# Substitutions in a nanobody against a bacterial tyrosine phosphatase

The target was a protein-tyrosine-phosphatase from Pseudomonadota, possibly one domain of a larger protein. The binding site consisted mostly of loops, bordered by helices.

Target sequence: MTKVLFVCMGNICRSPMAEGMFRKAIQDAGLDRDVETDSAGTHAYHIGSAPDPRARQAARQRGADISGLRGRKVADDDFERFDYILVMDGDNYNRLIQRAPAHHHGKIRRLLSFSRKYPNLDVVDPYYGGTQGFEENLDMIEDAVQGLIREITGDTQVKMRSGS

Starting nanobody (VHH): QVQLQESGGGLVQAGGSLRLSCAASGRNFDDYDMAWFRQTPGKEREFVAAIKPGSGSTLYADSVKGRLTISRGNAKNTVSLQMNVLKPDDTAVYYCAARVFLRGYDKMYWGQGTQVTVSS

Here is the predicted structure of the unmutated complex.
């Protein structure tokens, strides 16, 4: 069981969209029994809240229903439980590095490090960019999610014992 | 409640510079995203720049990258917009804004605006 956590600041815009898009992609790839996905925020502002309506609409138009997700803050045991802790931007990264035990720092990576089209970029806070900001973020997220699936399945194939 | 007061607008020739300032009142300035928007007649209000609390990380609209710089002074509860290499297309009313993080949604507080006019 591979466990993936997506993290942004408030857990109502970027990380719920990433969770939803990844869950859809995992289901489409037939991997939904092998991968657990969740999301959380670096801050407590929106604990218990549903995703932003703009995020919900944009994700739904791409076939991902995130309306049932609720915001939560990253917990200390998330660093132990998850295999991948994927942040949206540099502020998220710095915040988690300050909390995480050093031996878990390798789990904390930028989501777009898995992207072929958008390497070395951030999924920026879409609040100010209107509908286009959410759509641009989803384009980046979709590409990164496919790269993440390739890494997860590649790791499984690399670790396979003789059977060929 | 947050009250915002812009200053520094005016008339400038193309290629020139202006520095806008915004004084914020209210509690917890250190916790707000601060932003600048602009609006020309007949168009919707357009995002220009934002600066996060704490880290000071910045975000810019593509049309202004490299020419405009947002900064904040938490000790004085101010945010500034340094505007260089101004173009006639930069002519607008510029609004200071504060994004306050509330349970379940974010709320924007707005200043009254300051006019920037760039002559060709």
């Amino acid at each position: 069981m591979t466990k993936v956590l997506f993290v942004c600041m408030g857990n109502i815009c970027r990380s719920p969209m990433a969770e939803g898009m990844f869950r859809k992609a995992i289901q489409d790839a037939g991997l939904d029994r092998d991968v657990e996905t969740d999301s959380a925020g670096t801050h407590a502002y929106h604990i218990g809240s549903a995703p932003d309506p703009r995020a919900r609409q944009a994700a739904r138009q791409r076939g991902a229903d995130i309306s049932g997700l609720r915001g939560r803050k990253v917990a200390d045991d998330d660093f132990e439980r998850f295999d991948y802790i994927l942040v949206m931007d540099g502020d998220n990264y710095n915040r988690l590095i300050q909390r995480a035990p050093a031996h878990h720092h390798g789990k904390i990576r930028r989501l777009l490090s898995f992207s072929r089209k958008y390497p070395n970029l951030d999924v920026v806070d879409p609040y100010y960019g209107g509908t286009q900001g959410f759509e641009e973020n989803l384009d980046m997220i979709e590409d990164a999610v496919q790269g993440l699936i390739r890494e997860i399945t590649g790791d499984t194939q690399v670790k396979m014992r003789s059977g060929s | 409640q947050v009250q915002l007061q812009e200053s520094g607008g005016g008339l400038v020739q193309a290629g020139g510079s202006l520095r806008l300032s915004c004084a914020a009142s209210g509690r917890n300035f250190d916790d707000y995203d601060m932003a600048w928007f602009r609006q020309t007649p007949g168009k919707e209000r357009e995002f220009v720049a934002a600066i996060k609390p704490g880290s000071g990380s910045t975000l810019y609209a593509d049309s202004v990258k490299g020419r405009l710089t947002i900064s904040r002074g938490n000790a004085k509860n101010t945010v500034s917009l340094q505007m260089n290499v101004l173009k006639p297309d930069d002519t607008a009313v510029y609004y200071c804004a504060a994004r306050v993080f509330l349970r379940g949604y974010d709320k924007m507080y707005w200043g009254q605006g300051t006019q920037v006019t760039v002559s060709s």

All structures and outcomes here were computed, so experiments might show something different. Residues are numbered sequentially along each chain, without an antibody numbering scheme.

In the starting design, the first lead, binder Ala35, Phe37, Phe47, Ala50 and Met108 surrounded target Tyr128. Binder Lys52 and Arg99 formed salt bridges with target Asp125, while binder Ser55 and Ser57 hydrogen-bonded to target Asp91.

## Gly104Pro/Asp106Lys

In the binder's CDR3 loop, the Gly104 backbone hydrogen-bonded to target Ser49, while Asp106 hydrogen-bonded to target His46 and lay against Tyr127. Next to the current lead, this mutant was predicted to bind far worse. No reliable pose emerged. Proline may have strained the loop, or the charge reversal may have disrupted the His46 contact.

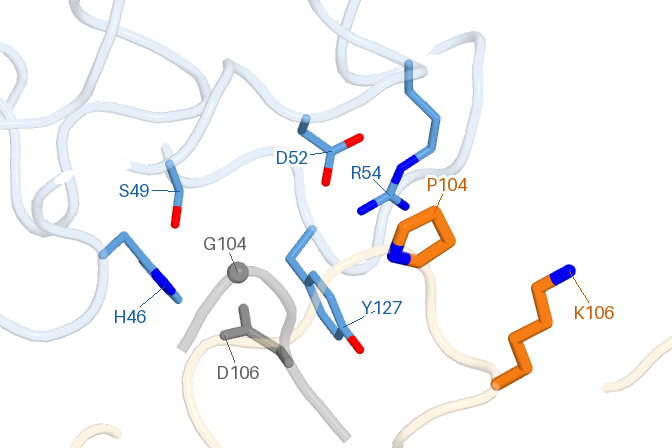
Gly104Pro/Asp106Lys overlaid on the lead's pose near target His46, Ser49 and Tyr127, with old side chains gray, new ones orange and target residues blue. In every panel, a dashed line is a polar contact in that particular model; the description keeps to bonds found in a majority of the models.

## Ala50Glu

Binder Ala50, in CDR2, sat against target Tyr128. The predicted consequence of glutamate here was greatly weakened binding. The complex could not be modelled with confidence, but a long, charged side chain probably fitted poorly beside the aromatic ring.

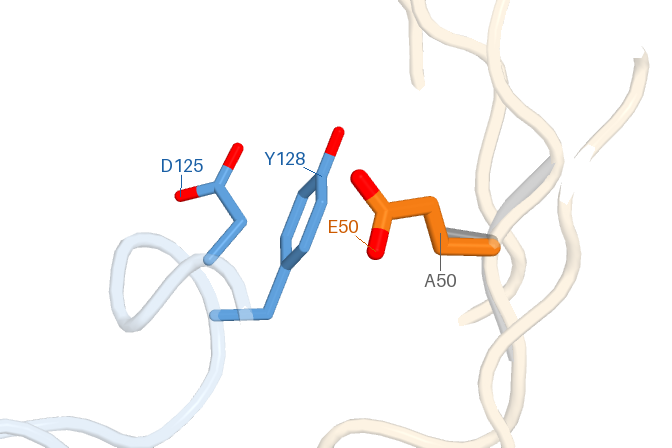
Ala50Glu overlaid on the lead's pose, with target Asp125 and Tyr128.

## Asp33Phe/Arg103Lys

Asp33, in CDR1, hydrogen-bonded to target Tyr128 near the like-charged Asp125, while CDR3's Arg103 grazed the target's His46 loop. Compared with the current lead, these substitutions produced far looser predicted binding. The pose was uncertain. Phenylalanine may have crowded Tyr128, although the two effects could not be separated.

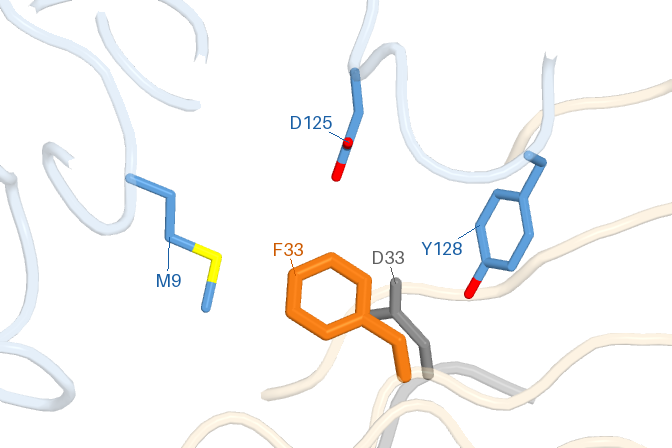
Asp33Phe, with target Met9, Asp125 and Tyr128.

## Arg99Asp

CDR3's Arg99 paired with target Asp125 and rested on Tyr127. The mutant's computed affinity came out behind the current lead's. Its contacts could not be assigned, but the reversal presumably replaced a salt bridge with repulsion between carboxylates.

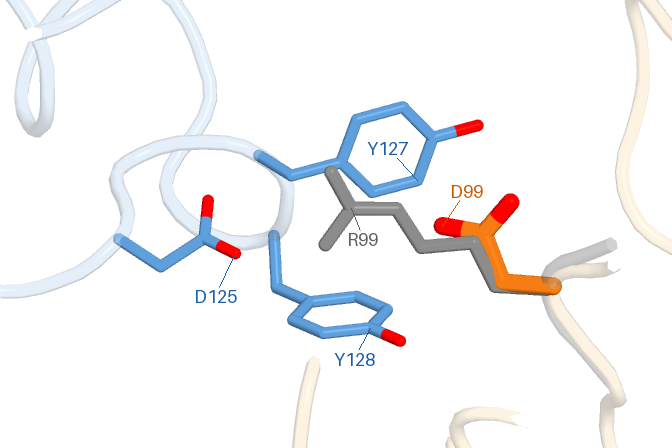
Arg99Asp overlaid on the lead's pose, with target Asp125, Tyr127 and Tyr128.

## Leu59Phe/Leu102Ile

CDR2's Leu59 lightly touched target Asp125 and Tyr128, and the backbone of CDR3's Leu102 hydrogen-bonded to target His46. This mutant was predicted to bind worse than the current lead. It had no dependable pose, and either the bulkier ring or isoleucine's branching near the backbone could have been responsible.

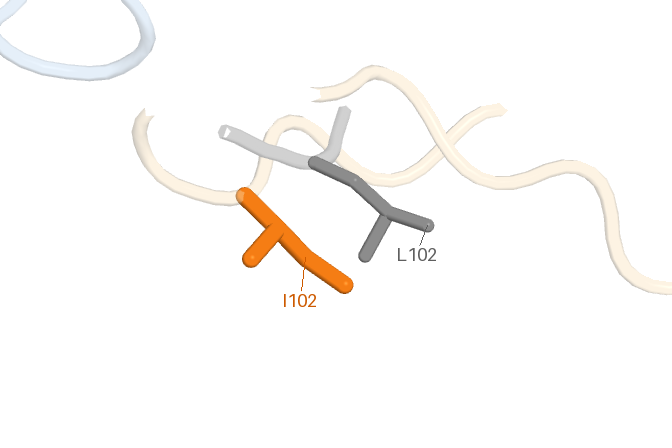
Leu102Ile, with no target residue close enough to draw.

## Ala50Tyr/Phe101Val

Binder Ala50 contacted target Tyr128, while CDR3's Phe101 lay against target Met9 and Tyr45. The modelled consequence was much weaker binding. No pose was convincing. Tyrosine may have overfilled one space while valine underfilled the other.

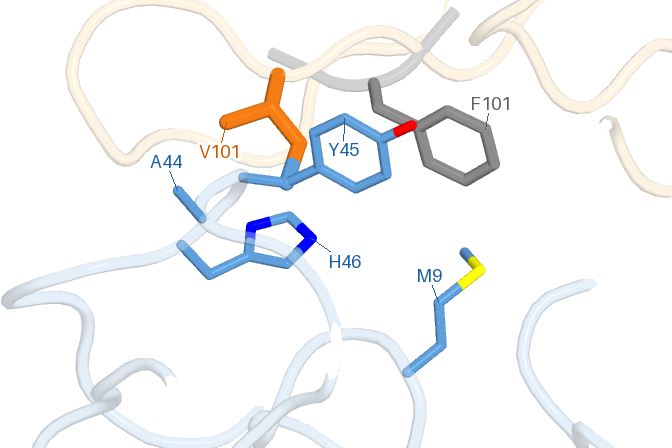
Phe101Val, with target Met9, Tyr45 and His46.

## Leu59Gly

This substitution removed the binder side chain that brushed target Asp125 and Tyr128. It produced far looser predicted binding than the current lead, with no trustworthy pose. Such light contacts did not explain so large a loss, though glycine may have made the CDR2 region too flexible.

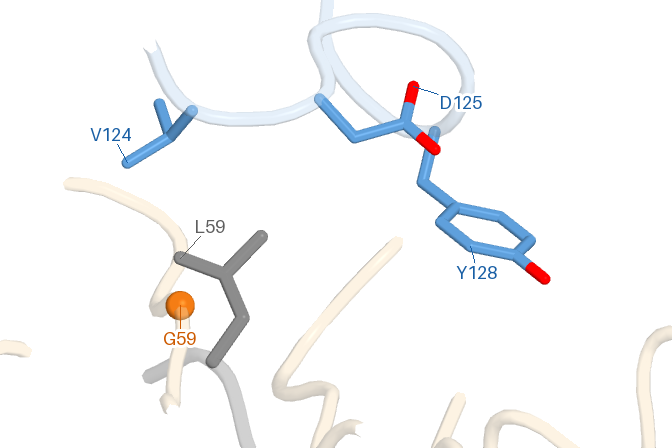
Leu59Gly, with target Val124, Asp125 and Tyr128.

## Asp33Asn

Binder Asp33, hydrogen-bonded to target Tyr128 and close to Asp125, became a neutral amide of similar size. Predicted affinity came out far behind the current lead's, and the pose was unresolved. Removing a like charge should have eased repulsion, so the aspartate perhaps served another purpose, such as positioning the binder's basic side chains.

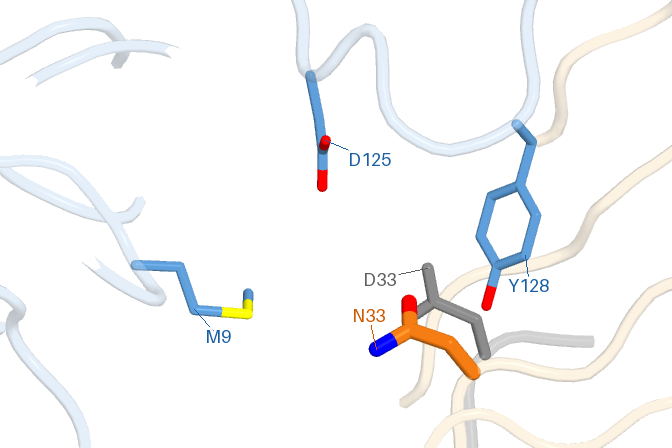
Asp33Asn, with target Met9, Asp125 and Tyr128.

## Phe101Leu

Binder Phe101 covered target Met9 and Tyr45. Next to the current lead, the leucine mutant was expected to bind worse. Its placement was uncertain, but the result suggested that this patch suited a broad aromatic ring better than a smaller aliphatic group.

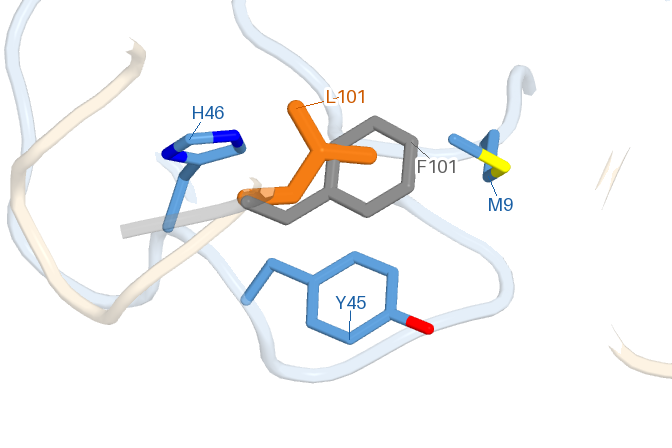
Phe101Leu, with target Met9, Tyr45 and His46.

## Gly54Glu

Gly54, in CDR2, had no persistent contact with the target. The predicted consequence of glutamate was strengthened binding, and this mutant became the current lead. Glu54 formed a salt bridge with Arg95 on a target helix, so the gain likely came from reaching a charge that glycine could not.

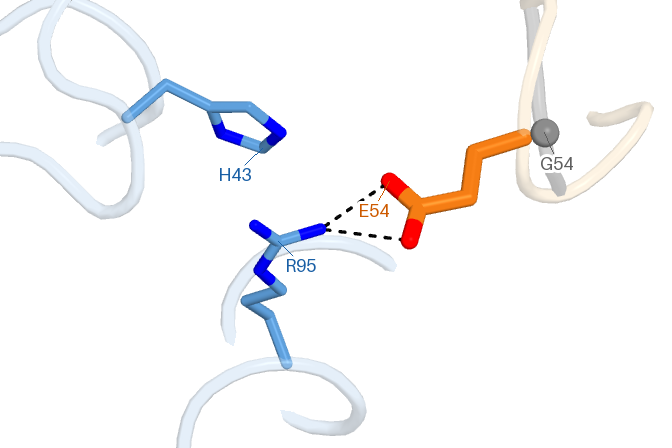
Gly54Glu, with target His43 and Arg95.

## Arg103Gly

Binder Arg103 skimmed target Ala44 through Ile47. Compared with the current lead, glycine produced roughly equivalent predicted binding, and it was not carried forward. Gly103 still brushed target Tyr45, His46 and Ser49, suggesting that the long side chain had contributed little.

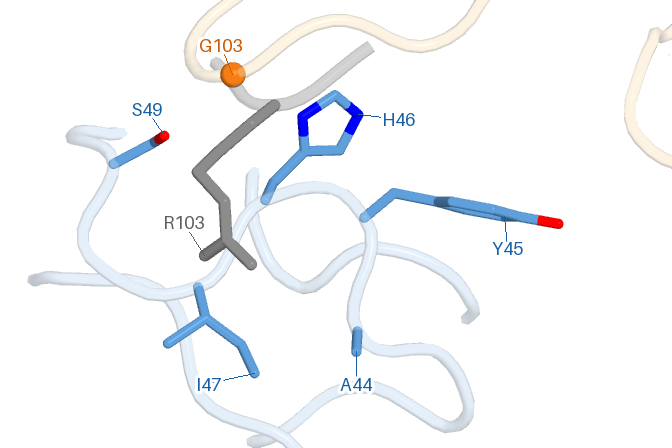
Arg103Gly, with target Tyr45, His46, Ile47 and Ser49.

## Arg99Tyr/Asp106Glu

Binder Arg99 and Asp106 both leaned on target Tyr127, while engaging Asp125 and His46 respectively. The mutant's computed affinity fell far behind the current lead's. No reliable complex emerged. Losing the positive charge probably hurt, and the longer acid may also have misplaced a hydrogen bond.

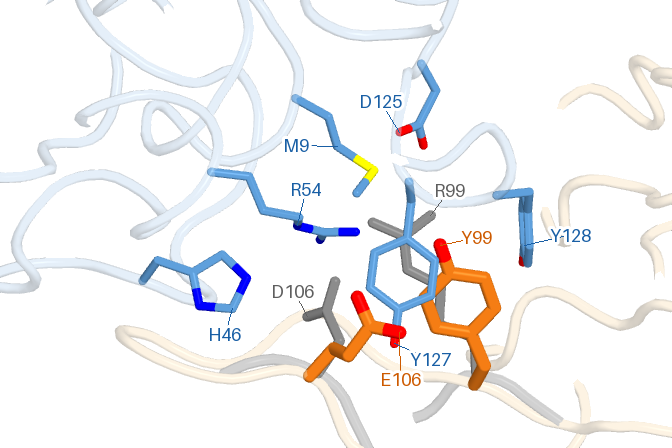
Arg99Tyr/Asp106Glu overlaid on the lead's pose, with target His46, Asp125 and Tyr127.

## Phe29Ser

Phe29, in CDR1, made no lasting target contact. The serine mutant was predicted to bind better than the current lead and replaced it. Ser29 made no lasting contact either. Elsewhere, binder Leu59 settled against target Val124, while binder Asp33 and Lys52 lost their bonds to target Tyr128 and Asp125 respectively. These shifts did not readily explain the gain.

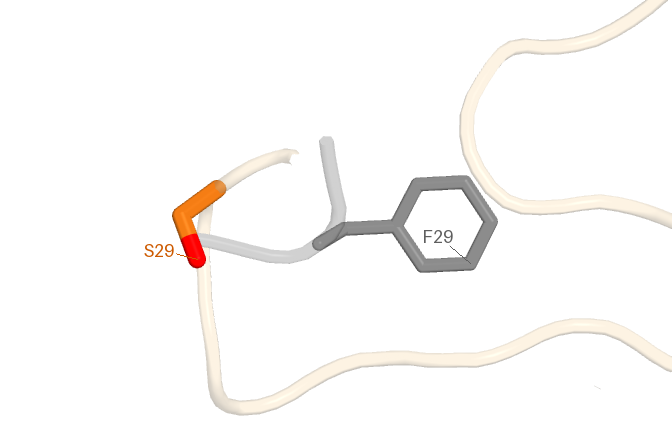
Phe29Ser, with no target residue close enough to draw.

## Asp106Leu/Met108Val

Both CDR3 residues lay against target Tyr127, and Asp106 also hydrogen-bonded to target His46. The predicted consequence was sharply weakened binding, with no dependable pose. Leucine's side chain could not supply that hydrogen bond, and valine may have been too short to reach the ring.

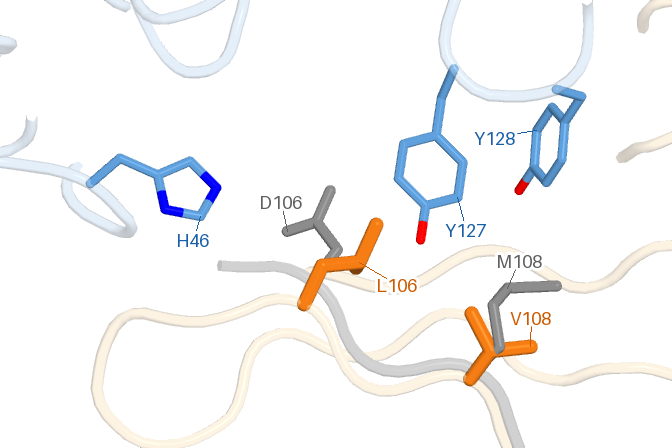
Asp106Leu/Met108Val overlaid on the lead's pose, with target His46, Tyr127 and Tyr128.

## Pro53Gly/Met108Leu

Binder Pro53, in CDR2, had no consistent target contact, whereas binder Met108 rested on target Tyr127. Together the substitutions produced tighter predicted binding than the current lead, and both were kept. Leu108 retained the Tyr127 contact, and binder Glu54 gained a hydrogen bond to target His43. A more flexible neighbor may have let Glu54 reorient, but neither substitution was tested alone.

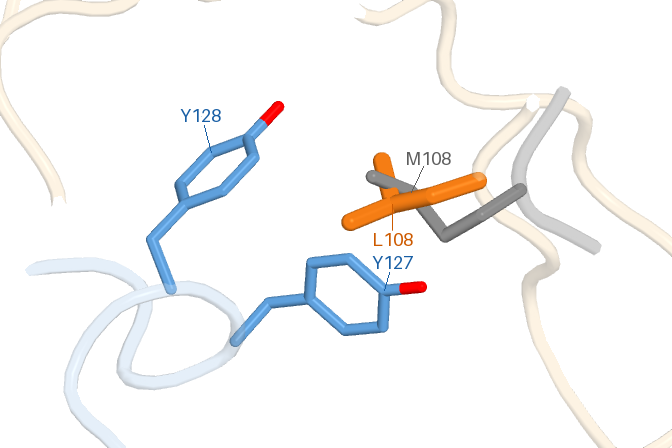
Met108Leu, with target Tyr127 and Tyr128.

## Leu102Gly/Arg103Glu

In the current lead, the backbone of binder Leu102 hydrogen-bonded to target His46, and binder Arg103 bonded to the backbone of target Ile47. The mutant's predicted affinity came out ahead, making it the new lead. Gly102 only grazed target Tyr45 and His46, and Glu103 had no stable contact. However, binder Asp31 gained a hydrogen bond to target Tyr45, while binder Tyr105 met target Ile12 and hydrogen-bonded to the backbone of target Ala50. The pair probably let CDR3 rearrange, trading local contacts for others.

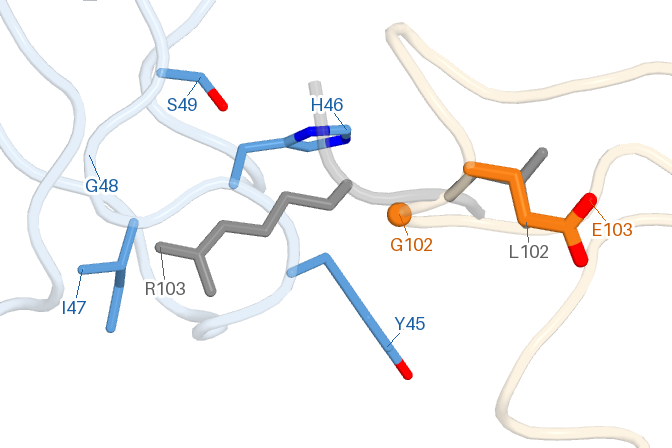
Leu102Gly/Arg103Glu, with target Tyr45 through Ser49.

## Phe29Ser/Pro53Gly/Gly54Glu/Leu102Gly/Arg103Glu/Met108Leu

The best design carried these six substitutions. It was predicted to bind far better than the starting nanobody, through a confidently modelled interface.

Final sequence: QVQLQESGGGLVQAGGSLRLSCAASGRNSDDYDMAWFRQTPGKEREFVAAIKGESGSTLYADSVKGRLTISRGNAKNTVSLQMNVLKPDDTAVYYCAARVFGEGYDKLYWGQGTQVTVSS

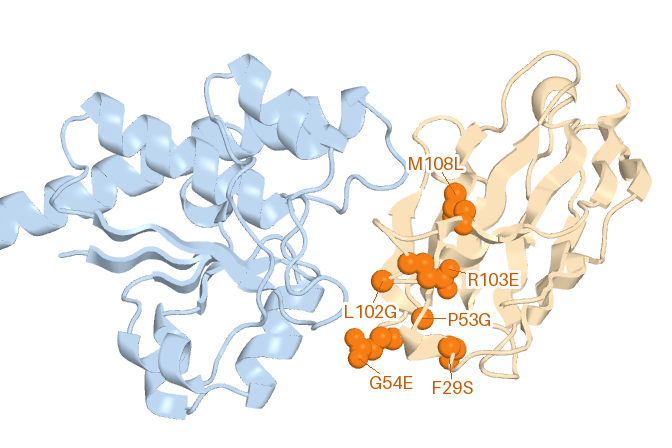
The whole final complex, with the target pale blue, the binder pale orange and side chains that differ from the start as orange spheres.

## What this target wants from a binder

The predictions favored a snug enclosure for target Tyr128, built from the binder's small Ala35 and Ala50 and aromatic Phe37 and Phe47. They favored positive charge facing target Asp125, supplied by binder Arg99 and by Lys52, whose salt bridge was present again in the final design. Binder Asp106 and hydrophobic Leu108 covered target Tyr127, with the aspartate also bonding to target His46. Aromatic rings served at binder 101, against target Met9 and Tyr45, and at 105, against target Ile12 and Pro51 through Pro53.

In CDR2, the favored design offered serine hydroxyls at 55 and 57 to target Asp91, and a glutamate at 54 to target Arg95 and His43.

The models argued against acids at binder 50 or 99, leucine at 101, glycine at 59 and even asparagine at 33. Every mutant that replaced Asp106 also fared badly, though always alongside another substitution. Room for predicted improvement lay mostly at binder positions whose side chains had made little contact with the target.